Notes on a nanobody against a VOC domain-containing protein

Target, VOC domain-containing protein (the sequence may be one domain of it): MITRSEQIFVNLPVKDLQASIAFFTKLGYEFNPKFTDENATQMIIGKNIFAMLLKEDFFQTFHKNELADTTKVREVLITISLKRREAVDELVDLALSIGAETAAEPQEYEYMYSRSFLDLDKHLWEILYFNEDAFE

Starting binder, a nanobody, numbered sequentially from its first residue rather than by an antibody scheme: QVQLQESGGGLVQAGGSLRLSCAASGSNLSLYSFGWYRQAPGKQRELVAAINSEGIIYYANSVKGRFTISRDNAANTVYLQMNSLKPEDTAVYYCNVYPRLYGGGYESYWGQGTQVTVSS

Predicted starting complex, target first:
Amino acid sequence: MITRSEQIFVNLPVKDLQASIAFFTKLGYEFNPKFTDENATQMIIGKNIFAMLLKEDFFQTFHKNELADTTKVREVLITISLKRREAVDELVDLALSIGAETAAEPQEYEYMYSRSFLDLDKHLWEILYFNEDAFE
Amino acid sequence: QVQLQESGGGLVQAGGSLRLSCAASGSNLSLYSFGWYRQAPGKQRELVAAINSEGIIYYANSVKGRFTISRDNAANTVYLQMNSLKPEDTAVYYCNVYPRLYGGGYESYWGQGTQVTVSS
Repeated sequence: MITRSEQIFVNLPVKDLQASIAFFTKLGYEFNPKFTDENATQMIIGKNIFAMLLKEDFFQTFHKNELADTTKVREVLITISLKRREAVDELVDLALSIGAETAAEPQEYEYMYSRSFLDLDKHLWEILYFNEDAFE
Repeated sequence: QVQLQESGGGLVQAGGSLRLSCAASGSNLSLYSFGWYRQAPGKQRELVAAINSEGIIYYANSVKGRFTISRDNAANTVYLQMNSLKPEDTAVYYCNVYPRLYGGGYESYWGQGTQVTVSS
């Protein structure tokens, strides 16, 4: 049996670390001060779910590839789920009101509801609600 | 605990060269990355160059072709060879040590800095 992972840390490059911290703080996210300095911070998304936000030049010290240009190419899609359908709208509407851009049209199926936005660095966030009753 | 000591700064005329050294003390640092940063008066500290334990190197655009970073793991020392110096290179230069980070968090260590002054 393969050992199961306990936590995930997604490393994302950002152009302006303080602007990104302010944006996600307004969305209600918290940051771990122990892992915050001038180059990087740890955003607490949920239990065992984290994003590391790194200044672009610092991000480039960990690999020799070019930095992806999110205005031209897709790097990743990040999907997180919320426990209430209304919370999806609350989070995405707030994000759009404070500088996020629209990404894809909302999607609604019997079993799920999702919306998305591009953050300040055009990283794509999908915000999802699963309707557990529809699966049963 | 890691302690860092920079040396090699000083006054030099434009077009000249300096070689900075950063001696690290602590247990096994062979897996760490080293970075050189600089801070001019009234400016934010900026990353100049970095080298990781596998030899991956980063240079800021402002210094590419003029500066060369290298490391001597046996001596726990990292170097910054600065050629073709310009007055805008005037700053306090700091050595920084940090681990290869894959999403967990960082502990990093900074030196006290060494002054580089480039006169016109």

The structures here, and every verdict on binding drawn from them, are computed by a prediction model and are best read as reasonable guesses; nothing has been measured.

The first design carries Y102W and Y106M, both in CDR3, the binder's third variable loop. Following Y102W and Y106M, the complex with the target is predicted to be about equally stable. In the starting binder, Tyr102 makes only slight contact with the target's Asn11, while Tyr106 rests against Ala40 and Phe58 of the target. Trp102 now reaches Phe35, Ala40 and Met52, but Met106 keeps only a light touch on Phe35. A likely reading is an exchange: the large aromatic ring at 102 gains about what the smaller, non-aromatic side chain at 106 gives up. The starting binder stays the working design.

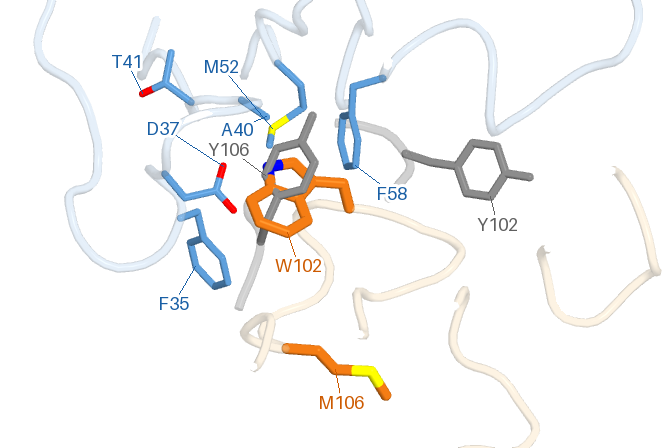
Close-up of Y102W and Y106M, old side chains in gray and new ones in orange, with target residues Phe35, Asp37, Ala40, Thr41, Met52 and Phe58 in blue. In every panel, a dashed line is a polar contact in that particular model; some don't hold up in repeat predictions, and the text doesn't count them.

The next design combines three CDR3 mutations, Y98R, G104A and Y106F. Together, Y98R, G104A and Y106F appear strongly detrimental to binding in the prediction, and the model no longer settles on a placement for the binder. Before the change, Tyr98 lies against Phe58 and Phe62 of the target and hydrogen-bonds to Thr61, the backbone of Gly104 hydrogen-bonds to Gln42, and Tyr106 covers Ala40 and Phe58. Arginine puts a positive charge where an aromatic ring met two phenylalanines, which probably suits that patch badly. The three changes are not separated, so Y106F in particular can't be judged from this result. The working design is unchanged.

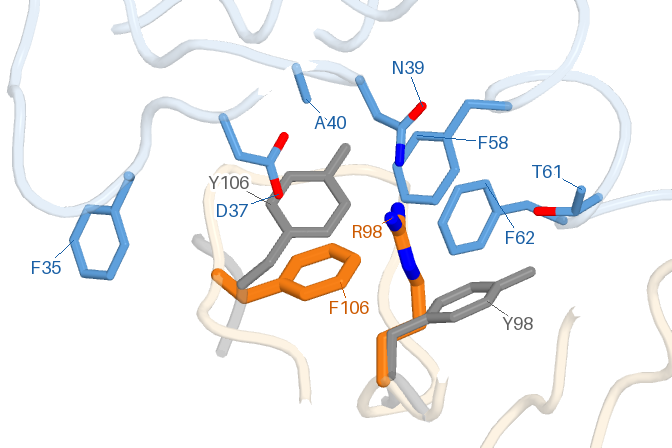
Close-up of Y106F and Y98R, with target residues Phe35, Asp37, Asn39, Ala40, Phe58, Thr61 and Phe62.

It is A50L and G103L that are being evaluated, and the resulting binder is predicted to be a far looser binder of the target than the running best. Residue 50 is in CDR2, the second variable loop, where the small Ala50 sits against the target's Thr61. Gly103, in CDR3, comes close to Phe9, Asn11 and Met52 without much contact. With leucine at both positions, no reliable placement emerges. Both mutations add bulk, so crowding is a plausible cause, though which leucine does the harm is unknown. The starting binder is kept.

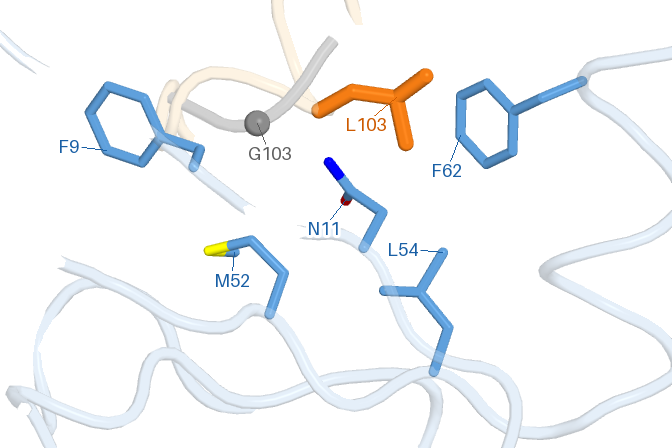
Close-up of G103L, with target residues Phe9, Asn11, Met52, Leu54 and Phe62.

The next pair, Y98E and L101I, is in CDR3 again. With Y98E and L101I in place, predicted binding falls sharply, and the docked arrangement is lost. Tyr98 had its ring on Phe58 and Phe62 and its hydrogen bond to Thr61; Leu101 also rested on Phe62. Isoleucine is a close relative of leucine, whereas glutamate brings a negative charge to a greasy patch, so the glutamate is the likelier problem, although the pair was not split. The working design stays as it was.

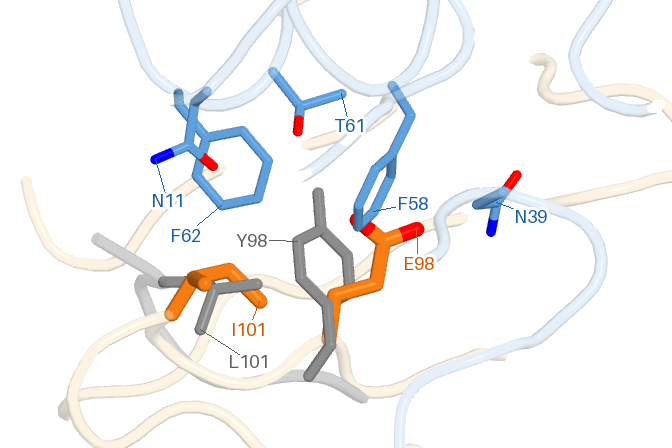
Close-up of Y98E and L101I, with target residues Asn11, Asn39, Phe58, Thr61 and Phe62.

Flagging L101V and G103F, two neighbors in CDR3: probably tighter than the running best, according to the model. Val101 loses the contact that Leu101 had with Phe62 and finds no lasting replacement. Phe103, where glycine had offered no side chain, lies against the target's Phe9 and Phe35. Elsewhere in the loop, Tyr102 gains a hydrogen bond and close contact with Asp37, and the backbones of Gly104 and the target's Thr36 hydrogen-bond. The new aromatic contact probably helps, but the loop has changed in several places at once. This design, with Val101 and Phe103, becomes the working design.

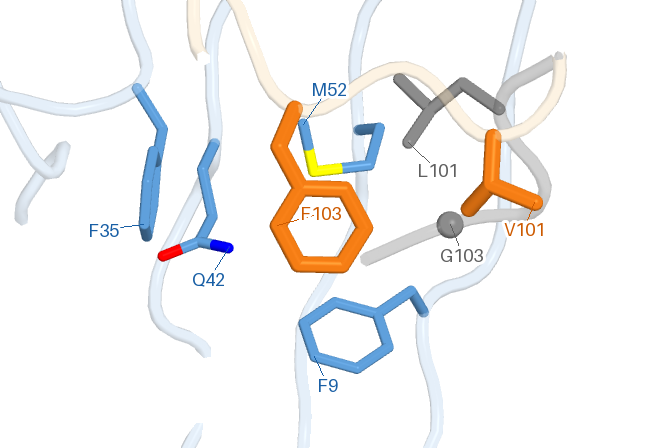
Close-up of G103F and L101V, with target residues Phe9, Phe35, Gln42 and Met52.

Now R100T and G105Q are introduced in CDR3. Owing to R100T and G105Q, the complex is predicted to weaken. Arg100 had only a marginal contact with Phe62, and Thr100 has much the same. At 105, the glycine's backbone hydrogen bond to Asp37 disappears, and Gln105 merely brushes Phe35. Tyr102 also lets go of Asp37, and Phe103 no longer rests on Phe35. The loss of polar contacts to Asp37 is a reasonable explanation. Neither mutation is carried forward.

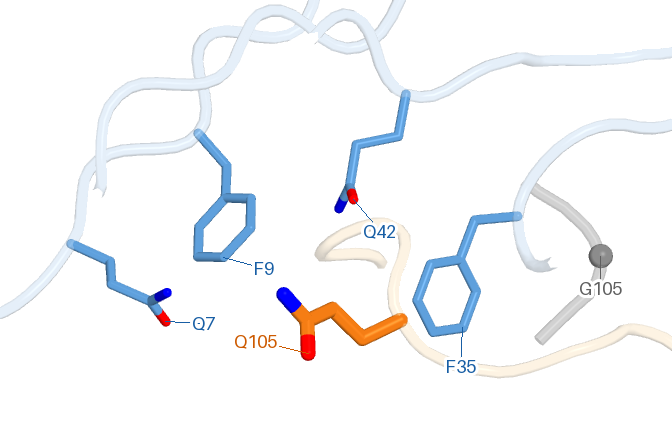
Close-up of G105Q, with target residues Gln7, Phe9, Phe35 and Gln42.

Two adjacent CDR3 glycines are replaced next. Following G104F and G105K, the complex with the target is predicted to be far less stable. Phe104 does land on the target's Phe9 and Phe35, and Tyr102 picks up Met52. In exchange, the backbone hydrogen bonds from Gly104 to Thr36 and from Gly105 to Asp37 are gone, as are Tyr102's contacts with Asp37. New aromatic contact apparently does not repay those losses, perhaps because bulky side chains disturb this part of the loop. The working design keeps both glycines.

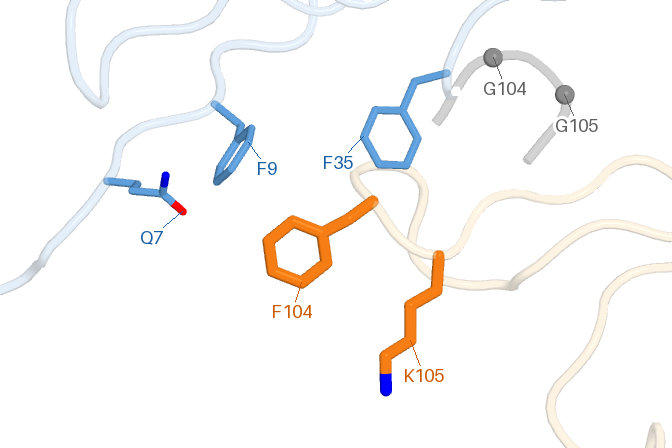
Close-up of G104F and G105K, with target residues Gln7, Phe9 and Phe35.

Y98A, R100L and Y102F together appear severely detrimental to binding in the prediction, with no dependable placement left for this CDR3 triple. Tyr98 had supplied contact with Phe58 and Phe62 plus the hydrogen bond to Thr61. Tyr102 had hydrogen-bonded to Asp37 while also covering Ala40, Phe58 and Phe62, and Arg100 had contributed little. Alanine is too small to replace the ring at 98, and phenylalanine lacks the hydroxyl that tyrosine has at 102; either loss could matter, and this design can't tell them apart. The working design remains in place.

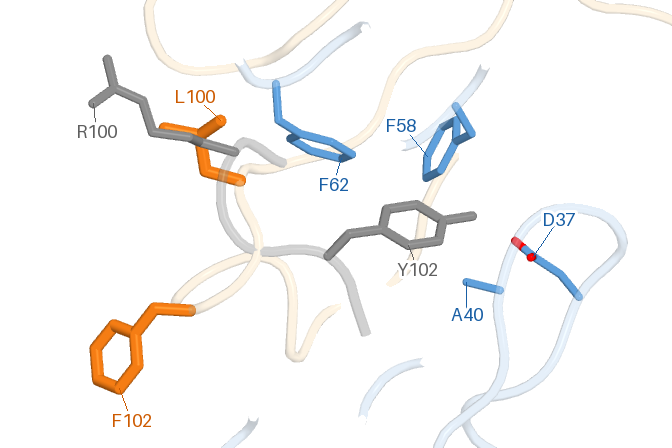
Close-up of Y102F and R100L, with target residues Asp37, Ala40, Phe58 and Phe62.

It is A50G, R100L and F103M that are being evaluated, and the resulting binder is predicted to be a much looser binder of the target than the running best. Ala50, in CDR2, had been sitting on Thr61, and glycine removes its small side chain. In CDR3, Arg100 had only grazed Phe62, while Phe103 lay on Phe9 and Phe35; methionine is greasy too, but it has no aromatic ring. The model finds no trustworthy placement, so the contacts don't show which of the three matters most. All three are dropped.

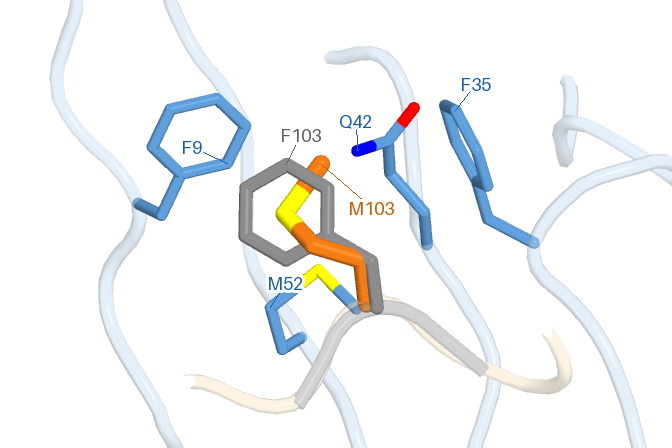
Close-up of F103M, with target residues Phe9, Phe35, Gln42 and Met52.

The next design has R100M and G104E in CDR3. With R100M and G104E in place, binding is predicted to fall. Met100 touches Phe62 as lightly as Arg100 did. Glu104 lies against Phe9 and Phe35, but the backbone hydrogen bond between Gly104 and Thr36 is lost. Tyr102 leaves Asp37 for the backbone of Phe35 and for Met52 and Leu54, and Phe103 loses Phe35. A charged side chain beside two phenylalanines is probably a poor match. The working design still has Arg100 and Gly104.

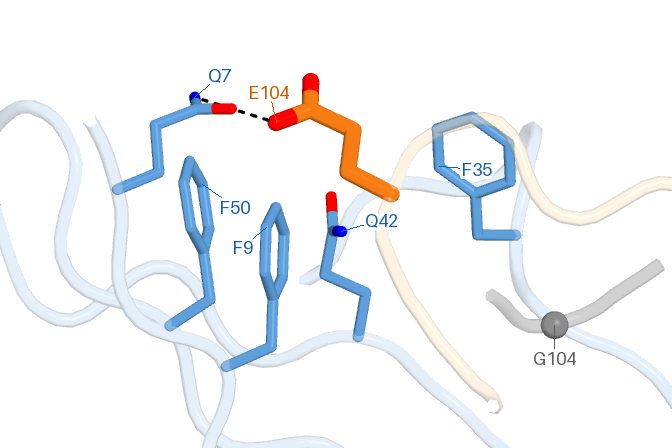
Close-up of G104E, with target residues Gln7, Phe9, Phe35, Gln42 and Phe50.

Flagging Y58P in CDR2 and Y98I in CDR3: probably far looser than the running best, with no convincing placement from the model. Tyr58 had covered Asp57, Gln60 and Thr61 on the target, next to the patch where Tyr98 meets Phe58, Phe62 and Thr61. Isoleucine is greasy but has neither an aromatic ring nor a hydroxyl, and proline is likewise a poor stand-in for tyrosine. Two neighboring anchors change together, so the damage can't be divided between them. Both tyrosines stay.

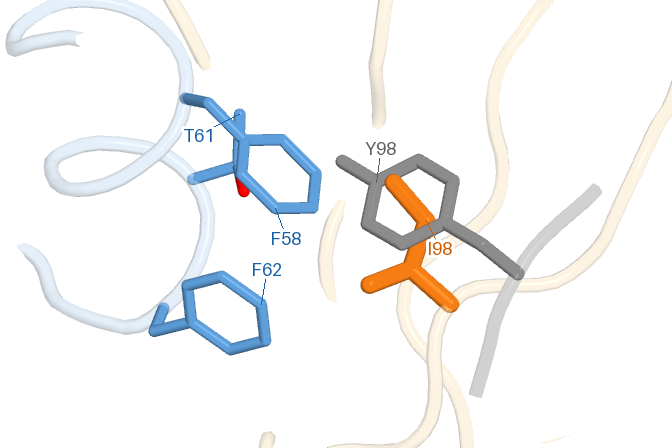
Close-up of Y98I, with target residues Phe58, Thr61 and Phe62.

P99G and Y106F, both in CDR3, come next. Owing to P99G and Y106F, the complex is predicted to strengthen, and the binder shifts on the target. Pro99 had only a faint contact with Phe62, and Gly99 has no steady one. Residue 106 changes more: Tyr106 rested on Phe35, whereas Phe106 is surrounded by Ala40, Met52, Leu54, Phe58 and Phe62. Arg100 now hydrogen-bonds to Asn11, and Phe103 reaches Gln7 and makes a backbone hydrogen bond to Gln42, while Tyr102 gives up Asp37 and Ala40. A ring without a hydroxyl plausibly suits the greasy pocket at 106, though P99G may contribute to the shift. This is the new working design.

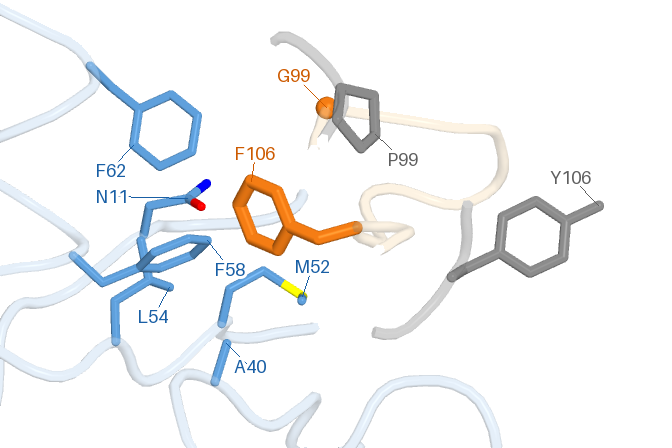
Close-up of Y106F and P99G, with target residues Asn11, Ala40, Met52, Leu54, Phe58 and Phe62.

Following Y98G and Y102F, two more CDR3 mutations, the complex with the target is predicted to be far less stable, and the binder's position becomes uncertain. Glycine strips away the whole side chain that touched Phe58 and Phe62 and hydrogen-bonded to Thr61. Tyr102, which in the shifted arrangement hydrogen-bonds to the target's Lys34, loses its hydroxyl as phenylalanine. The bare position at 98 looks like the larger loss, but the two were not tried separately. The working design is retained.

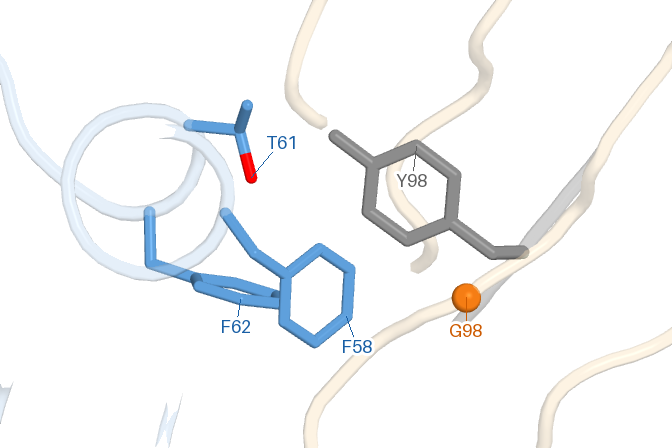
Close-up of Y98G, with target residues Phe58, Thr61 and Phe62.

The trio Y58D, Y98F and F106M appears strongly detrimental to binding in the prediction, again without a dependable placement. Aspartate at 58, in CDR2, replaces a ring that covered Asp57, Gln60 and Thr61, and it sets a negative charge near the target's own Asp57, a probable source of repulsion. In CDR3, Phe98 keeps the ring but cannot make tyrosine's side-chain hydrogen bond to Thr61, and Met106 gives up the aromatic ring that filled the greasy pocket. No single one can be blamed. All three are set aside.

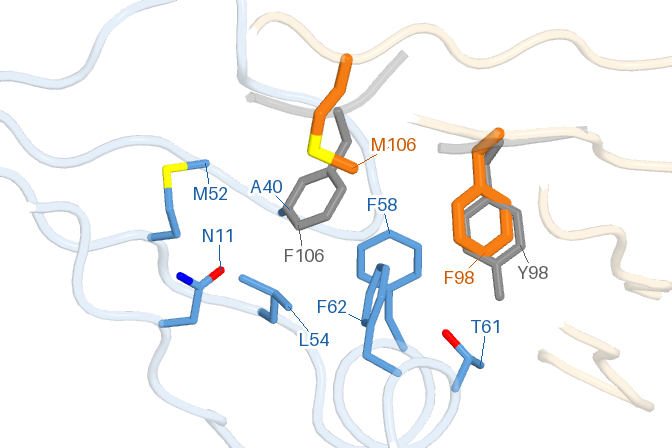
Close-up of F106M and Y98F, with target residues Asn11, Ala40, Met52, Leu54, Phe58, Thr61 and Phe62.

It is V101S, Y102D and F103G that are being evaluated, all in CDR3, and the resulting binder is predicted to be a tighter binder of the target than the running best. Ser101 settles against Phe35, which Val101 had only grazed. Asp102 has no steady contact, so Tyr102's hydrogen bond to Lys34 is gone. Gly103 gives up Phe103's broad contact with Gln7, Phe9, Phe35, Gln42 and Phe50, but keeps the backbone hydrogen bond to Gln42. More contact is lost than gained, so the contacts don't explain the improvement. This becomes the working design.

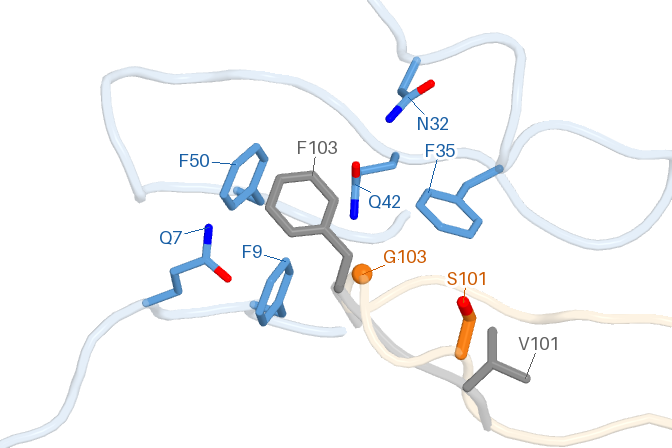
Close-up of F103G and V101S, with target residues Gln7, Phe9, Asn32, Phe35, Gln42 and Phe50.

This is the best design overall, predicted to bind far better than the starting binder, with a confidently modelled interface: QVQLQESGGGLVQAGGSLRLSCAASGSNLSLYSFGWYRQAPGKQRELVAAINSEGIIYYANSVKGRFTISRDNAANTVYLQMNSLKPEDTAVYYCNVYGRSDGGGFESYWGQGTQVTVSS

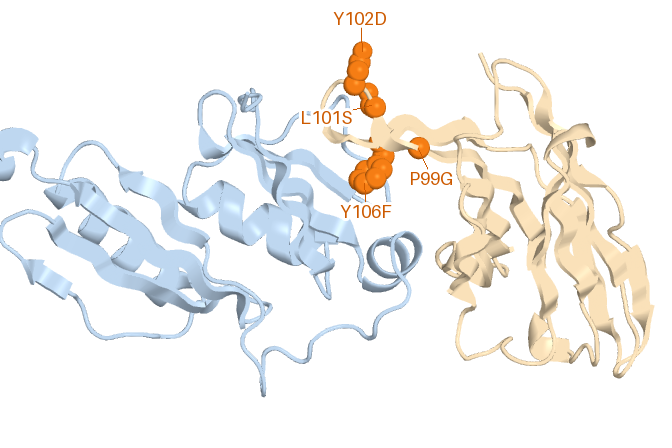
The whole final complex, target in pale blue and binder in pale orange, with the side chains that differ from the start shown as orange spheres.

What the predictions favor on this target is a greasy, aromatic center with polar contacts around it. Tyr98 is the clearest anchor, set on Phe58 and Phe62 and hydrogen-bonded to Thr61. Arginine, glutamate, alanine, isoleucine, glycine and even phenylalanine there all go with a large predicted loss, though always alongside other mutations. Position 106 favors phenylalanine in the final arrangement, among Ala40, Met52, Leu54, Phe58 and Phe62; its benefit arrived together with P99G.

In CDR2, Tyr58 and the small Ala50 are best left alone: proline or aspartate at 58, and leucine or glycine at 50, appear only in designs that fare far worse. Glycine is the safe choice at 104 and 105, since every replacement tried there comes with a predicted loss, including a phenylalanine at 104 that makes new contacts. Arg100 is also worth keeping, now that it hydrogen-bonds to Asn11; threonine, methionine and leucine all came in weaker designs.

Positions 101 to 103 are more forgiving. Phenylalanine at 103 came with one gain and glycine with a later one, so a large side chain is not essential there, while leucine and methionine came with losses. Serine at 101 and aspartate at 102 are acceptable in the final combination, but their separate effects are unknown.

Around this center, Tyr37 hydrogen-bonds to Asn39, Arg45 forms a salt bridge with Glu38, Leu47 rests on Asp57, Ile56 on His63 and Lys64, and Trp110 on Glu38. None of these was varied, so keeping them is the cautious choice rather than a tested one. The main things to avoid are charge or lost aromatic character at 98, bulk at 50, and side chains on the glycines at 104 and 105.